Engineer: A tryptophan sits on a helix at the edge of this site, which is otherwise mostly loops. The target is a RING-type domain-containing protein from Solanaceae, and the binder is an 85-residue helical minibinder.

Target: MDFNFQLLTTVTTTATTIFIICGIKLRWFRPENRLPPPFTVDNDYNGDSFCAVCLNDVIGGENCRKLPKCGHVFHEECVDTWLQCNWTCPLCRRQVTNDLPKRQD

Starting binder: EDDKEEERVRIIDKLIEYAQDLLDNNDDLEEVKERLERIYDKVLEYIKKFKKSKDKVSKELIEKLRKNQKQLVKLLKKVIKKDKQ

Structure prediction before any mutation:
Amino acid sequence: MDFNFQLLTTVTTTATTIFIICGIKLRWFRPENRLPPPFTVDNDYNGDSFCAVCLNDVIGGENCRKLPKCGHVFHEECVDTWLQCNWTCPLCRRQVTNDLPKRQD
Amino acid sequence: EDDKEEERVRIIDKLIEYAQDLLDNNDDLEEVKERLERIYDKVLEYIKKFKKSKDKVSKELIEKLRKNQKQLVKLLKKVIKKDKQ
């Protein structure tokens, strides 16, 4: 009749397993590591770049990525979040690289 | 200047189509909802901005944006309906 002990052990083990799996997935599934490094836009930048993820202009001092095949530019945090779920350009849908990201397949 | 504004509206068209495809594939509904809401807010911003100009290009862009607004309302209603199921 150790229901509370089994429940506590099961809940603790399940939570720990989920956390470990999420951490492993984030480390294994880091598509940004397969891209050119991000760059910081110069403070005197007055260009016309537009992040199609957040729908805001890119301003000086912000960190951005340029996708290698299509050349579209996005805020680093915006596109990196998008790429965790979709290995495609948020604007034109072109596959980001010819190499597929590693998956849990 | 007018080329920049036309490009922004064309981008919005593409993003709405993309969001509709994501919705049809039953992808993450909360992410799709957030994406549609951001697009909707930007459409309202552009309509307000373009109303300040009375030229022919701005009037045509407003007409396109109002069509986009109607489509976004339809898609947002569809997302809410799926979320309740």

Analyst: That is target W82. Every structure and outcome here is a computed prediction, and real binding may differ.

Engineer: How does L15H/E17D/R38I compare with the start?

Analyst: It is predicted to bind worse. Binder L15 rests against target A52 and L91, a greasy spot that may not suit histidine, while binder E17 and R38 only graze the target. The variant has no reliable pose, so the cause stays open.

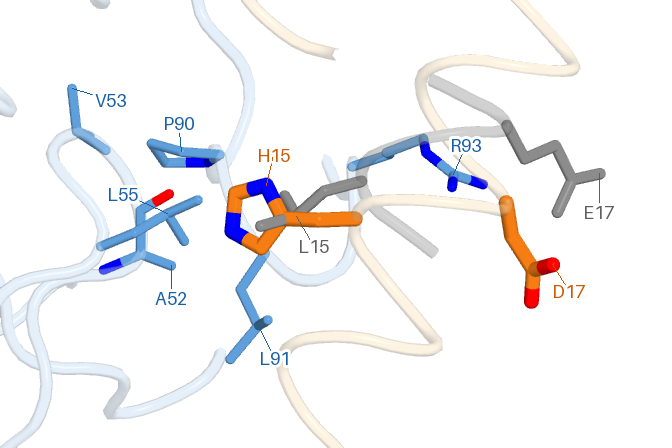
L15H and E17D near target A52, L91 and R93, with old side chains gray, new ones orange and target residues blue. In every panel, a dashed line is a polar contact in that particular model; the text follows the consensus of the predictions, so the two can differ.

Engineer: What does Y18E do to affinity?

Analyst: It lowers predicted affinity sharply. Binder Y18, on helix 1, lies against target W82, P90 and R93 and hydrogen-bonds to T88. With glutamate, no dependable pose emerges, probably because a short, charged side chain cannot replace the ring.

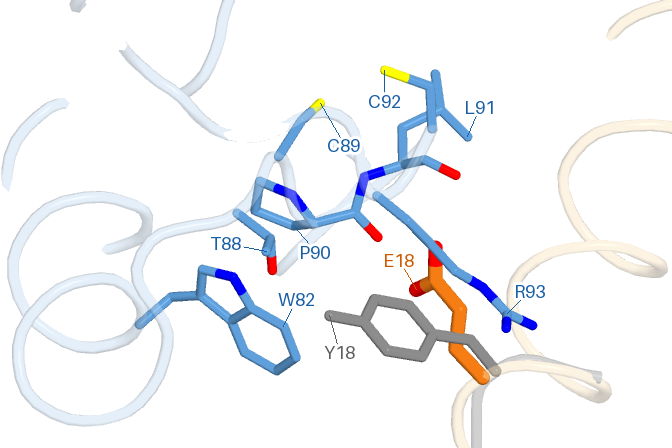
Y18E overlaid on the earlier pose, beside target W82, T88, P90 and R93.

Engineer: Verdict on R8A/E31D/R35N?

Analyst: Highly detrimental in the prediction, with the pose left uncertain. Binder R8 normally contacts target D48 and F50 and forms a salt bridge with D57. Binder R35 reaches target W82 and the P90 backbone, while binder E31 makes little contact. Removing either arginine could explain it.

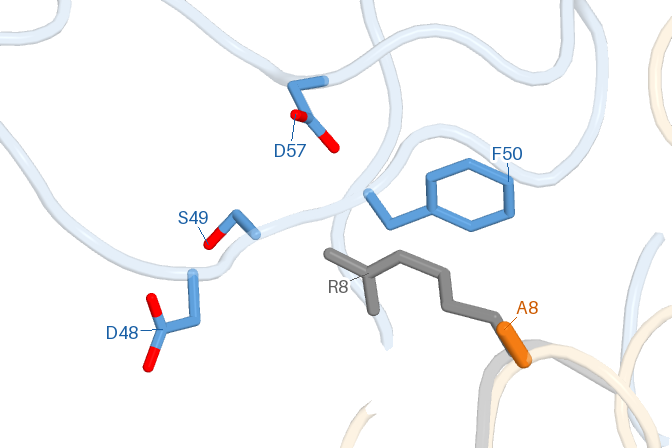
R8A overlaid on the earlier pose, near target D48, F50 and D57.

Engineer: Does D28K/E31M weaken or strengthen binding?

Analyst: It strengthens predicted binding and becomes the running best. In the binder's loop, D28 had no stable contact, but K28 leans on target C85. On helix 2, M31 settles against target W82, which glutamate only brushed. Trading carboxylates for longer, greasier chains plausibly suits this patch, though neither substitution is tested alone.

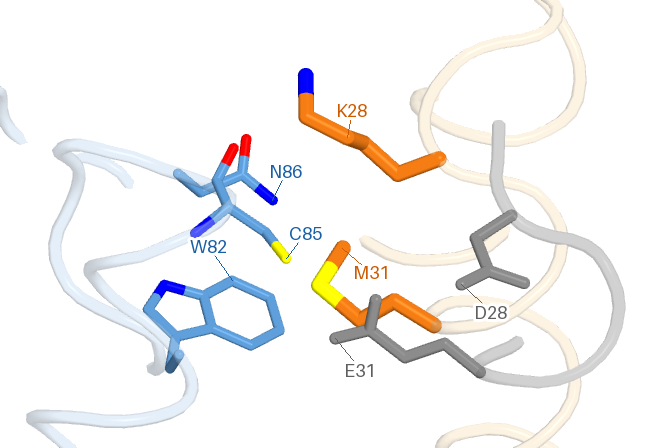
D28K and E31M beside target W82, C85 and N86.

Engineer: Up, down or flat after L15W?

Analyst: Predicted binding goes down. The tryptophan trades leucine's packing with target A52 and L91 for W82, P90 and a hydrogen bond to the A52 backbone. Binder Y18 loses its hold on target T88 and P90, which suggests the bulk crowds it.

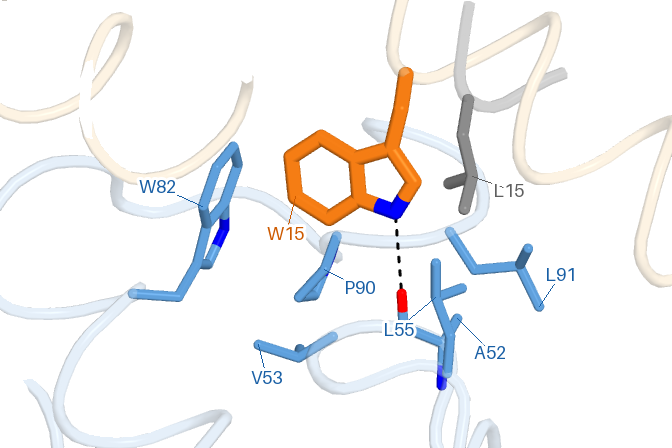
L15W among target A52, W82, P90 and L91.

Engineer: Can I make R8F without losing binding?

Analyst: No, binding is expected to drop steeply. Phenylalanine keeps the contact with target F50 but cannot form the salt bridge to D57. As a lone substitution, it suggests that the charge matters and packing is not enough.

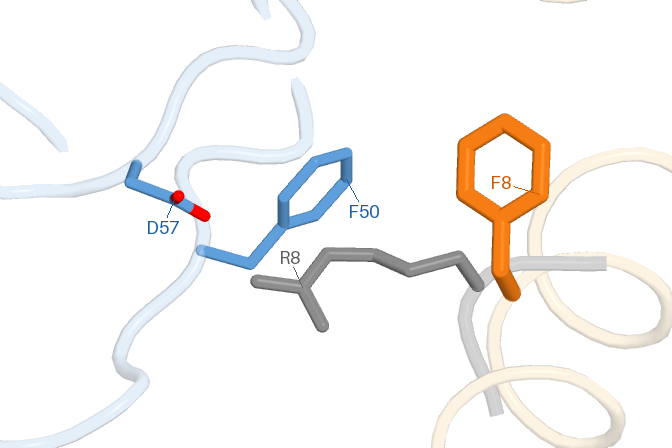
R8F beside target F50 and D57.

Engineer: Is L22M/M31F/L76Y any better or worse than the running best?

Analyst: It is predicted to bind about the same, so it isn't kept. Binder F31 covers target C85 and N86 as well as W82, with no net gain. Binder position 22 stays marginal, and 76, on helix 3, makes no lasting contact.

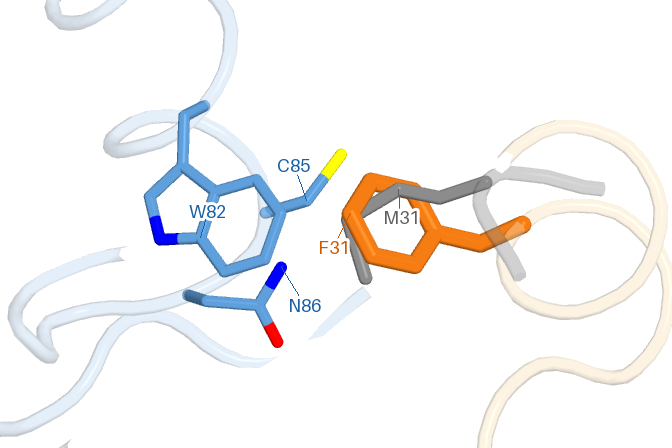
M31F against target W82, C85 and N86.

Engineer: What happens to affinity with R38V?

Analyst: Nothing meaningful in the prediction, and R38 stays. The binder's arginine rests on target C54, whereas valine only skims V53, C54 and L55. That contact seems dispensable, or is offset as binder R35 shifts from the target's P90 backbone to A52 and V53.

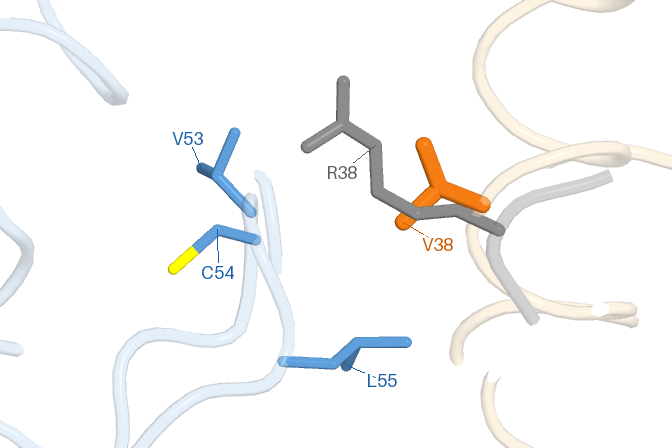
R38V near target V53, C54 and L55.

Engineer: Your verdict on L15V?

Analyst: Predicted to be beneficial, and it is carried forward. Valine touches the target more lightly than leucine, but binder I11, I12 and K14 gain packing on target A52, L55 and L91, respectively. Although binder R35 and R38 give up contacts, the smaller side chain may let helix 1 seat better, which fits the tryptophan result.

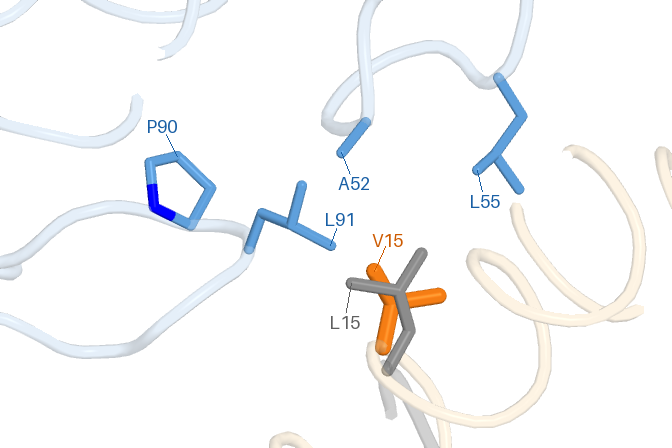
L15V near target A52, L55, P90 and L91.

Engineer: Is binding stronger or weaker with D2P/E17D/Y46F?

Analyst: Stronger, as modelled, making this the running best. Binder Y46 hydrogen-bonded to the target's L55 backbone, while F46 packs against target F50, a natural partner for a nonpolar ring. Binder position 17 loses a backbone hydrogen bond with target R93, and position 2 stays off the interface. The ring contact is a plausible cause, but it isn't isolated.

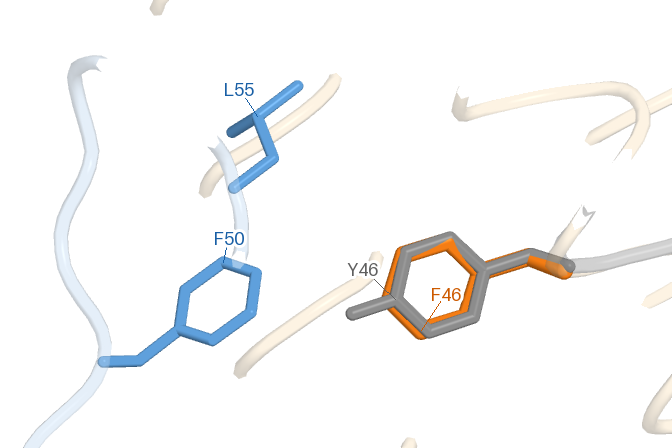
Y46F beside target F50 and L55.

Engineer: Up, down or flat with L22M/D24N?

Analyst: Flat in the prediction, so neither is adopted. Binder M22 grazes target W82 and N86 just as leucine does, and position 24 has no steady partner either way.

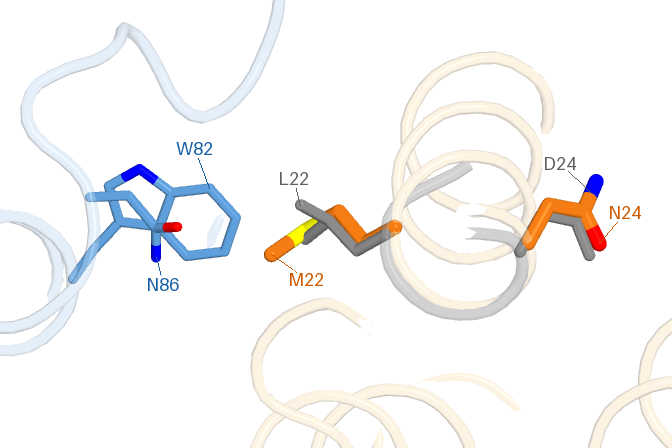
L22M and D24N, with target W82 and N86.

Engineer: Can I use R8I/Y18K and keep binding?

Analyst: No, a large loss is predicted, and no trustworthy pose forms. The binder gives up both the arginine that pairs with target D57 and the ring against target W82 and P90. Replacing either alone was already costly.

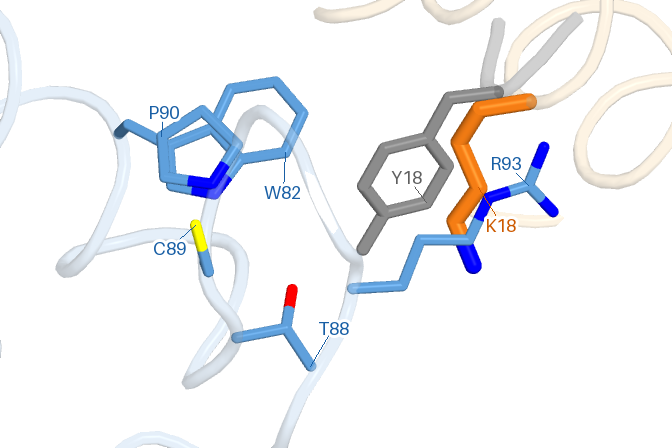
Y18K overlaid on the earlier pose, near target W82, T88, P90 and R93.

Engineer: How does K14S/I39W/F46K compare with the running best?

Analyst: It is predicted to bind worse. Binder S14 exchanges packing on target L91 for a backbone hydrogen bond with R93. Binder W39 keeps target L55 and adds W82 and the V53 backbone, while binder K46 still meets target F50. Binder R35 loses its bond to target A52, but the contacts don't clearly explain the decline.

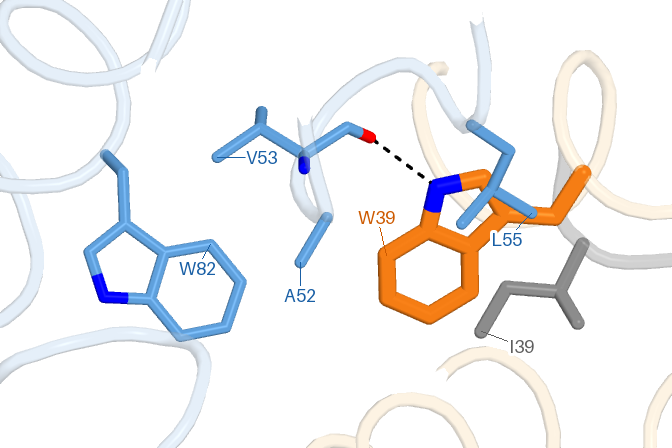
I39W among target A52, V53, L55 and W82.

Engineer: What does Y18D do to affinity?

Analyst: It cuts predicted affinity heavily. Aspartate gains a salt bridge with target R93 but abandons W82, P90 and T88. An exposed charge pair apparently cannot repay what tyrosine provides.

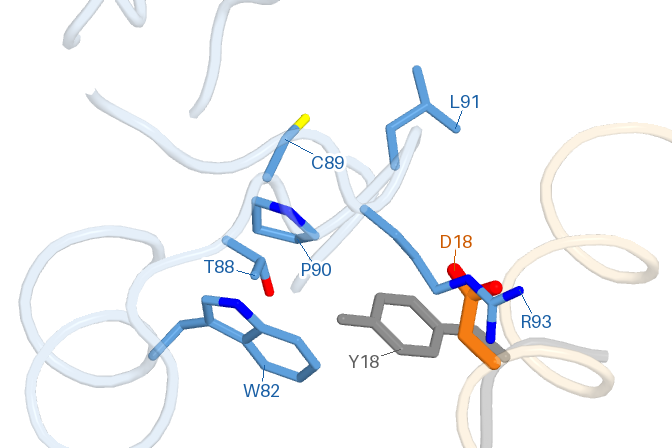
Y18D near target W82, T88, P90 and R93.

Engineer: Verdict on R35M/I39M/K42Y?

Analyst: Strongly detrimental, by prediction. Binder M35 moves to target W82 and cannot make arginine's hydrogen bonds to the A52 and V53 backbone. Binder M39 and Y42 both keep target L55, but Y42 swaps lysine's bond with target N56 for contact with F50, which binder F46 loses. The missing hydrogen bonds may be responsible, though the effects can't be separated.

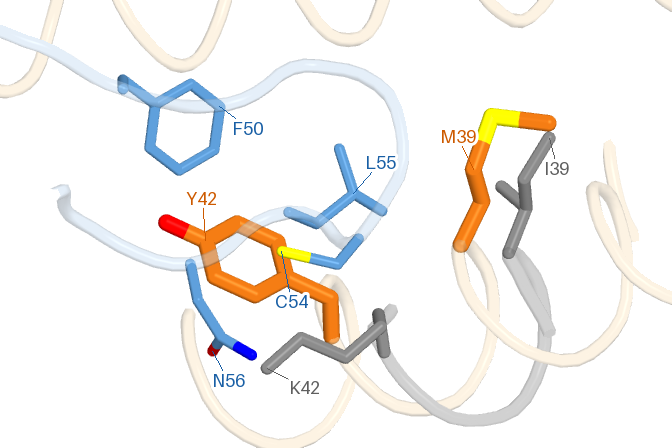
K42Y and I39M beside target F50, L55 and N56.

Engineer: Does I11L/I12F/Y18R weaken or strengthen binding?

Analyst: It greatly weakens predicted binding and leaves no credible pose. In the running best, binder I11 nestles among target F50, A52 and L91, and binder I12 meets target L55. Those fits may suffer, but losing Y18 could be enough.

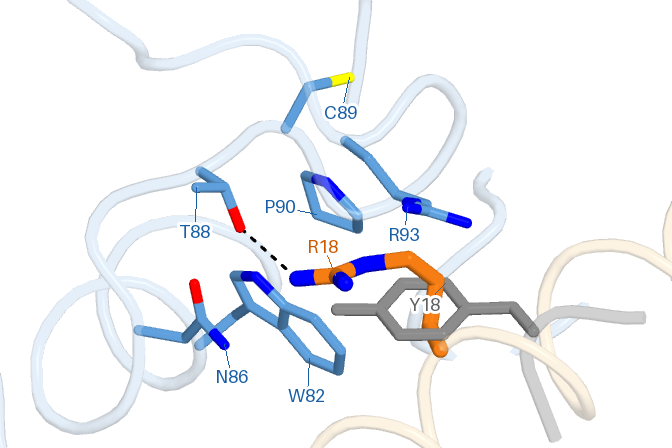
Y18R near target W82, T88, P90 and R93.

Engineer: Which way does binding move after E7R?

Analyst: It is predicted to stay flat, so E7 remains. The binder's glutamate has no regular partner, and arginine only brushes target D48. Opposite charges seem to add little when they hardly meet.

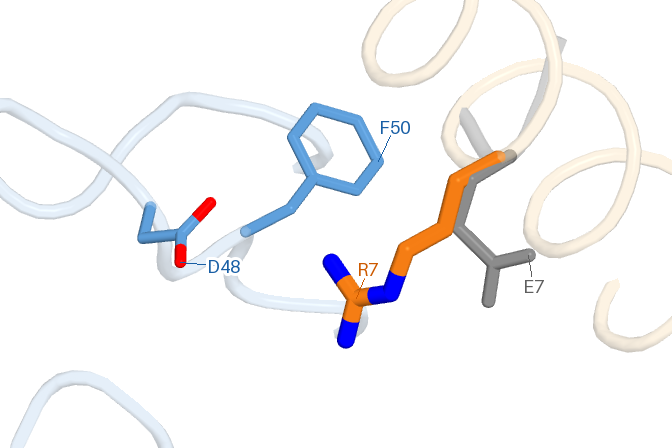
E7R near target D48 and F50.

Engineer: Can I make I11Y/I12M/Y18F without losing binding?

Analyst: No, binding is expected to fall a long way. Binder F18 keeps tyrosine's packing but has no hydroxyl for target T88. Binder Y11 loses target A52, and binder M12 loosens from target L55. The hydroxyl may matter, but the isoleucines could equally account for the loss.

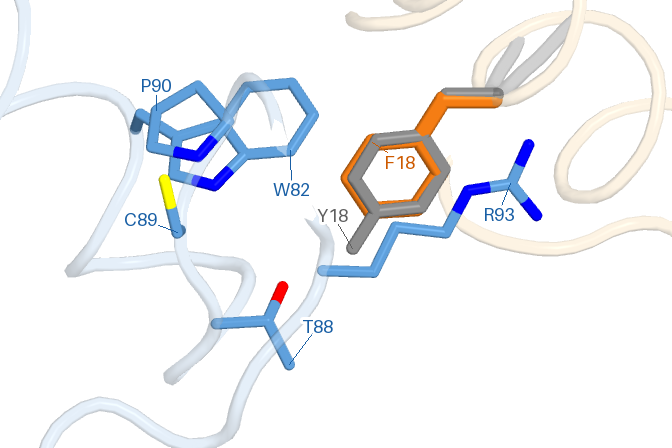
Y18F beside target W82, T88, P90 and R93.

Engineer: Which design is best overall?

Analyst: The one carrying D2P/L15V/E17D/D28K/E31M/Y46F. It is predicted to bind far better than the start, with a confidently modelled interface.

Final binder: EPDKEEERVRIIDKVIDYAQDLLDNNDKLEMVKERLERIYDKVLEFIKKFKKSKDKVSKELIEKLRKNQKQLVKLLKKVIKKDKQ

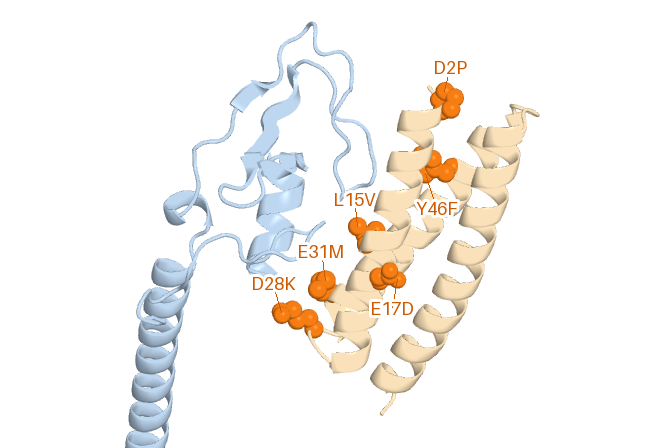
The final complex, with the target pale blue, the binder pale orange and side chains that differ from the start as orange spheres.

Engineer: So what does this target want from a binder?

Analyst: The predictions most clearly favor binder Y18 against target W82, T88, P90 and R93, and binder R8 paired with target D57. Between them, they favor a small nonpolar residue at binder position 15, with I11 and I12 covering target F50, A52, L91 and L55.

With less certainty, since these only changed in groups, they favor binder R35 and K42 for hydrogen bonds to the target's A52 to N56 loop, I39 on target L55, F46 on target F50, and K28 and M31 near target C85. Binder positions 7, 22, 24, 38 and 76 tolerate the substitutions tried. The changes to avoid are a charged residue at binder position 18, bulk at 15, and loss of the positive charge at 8.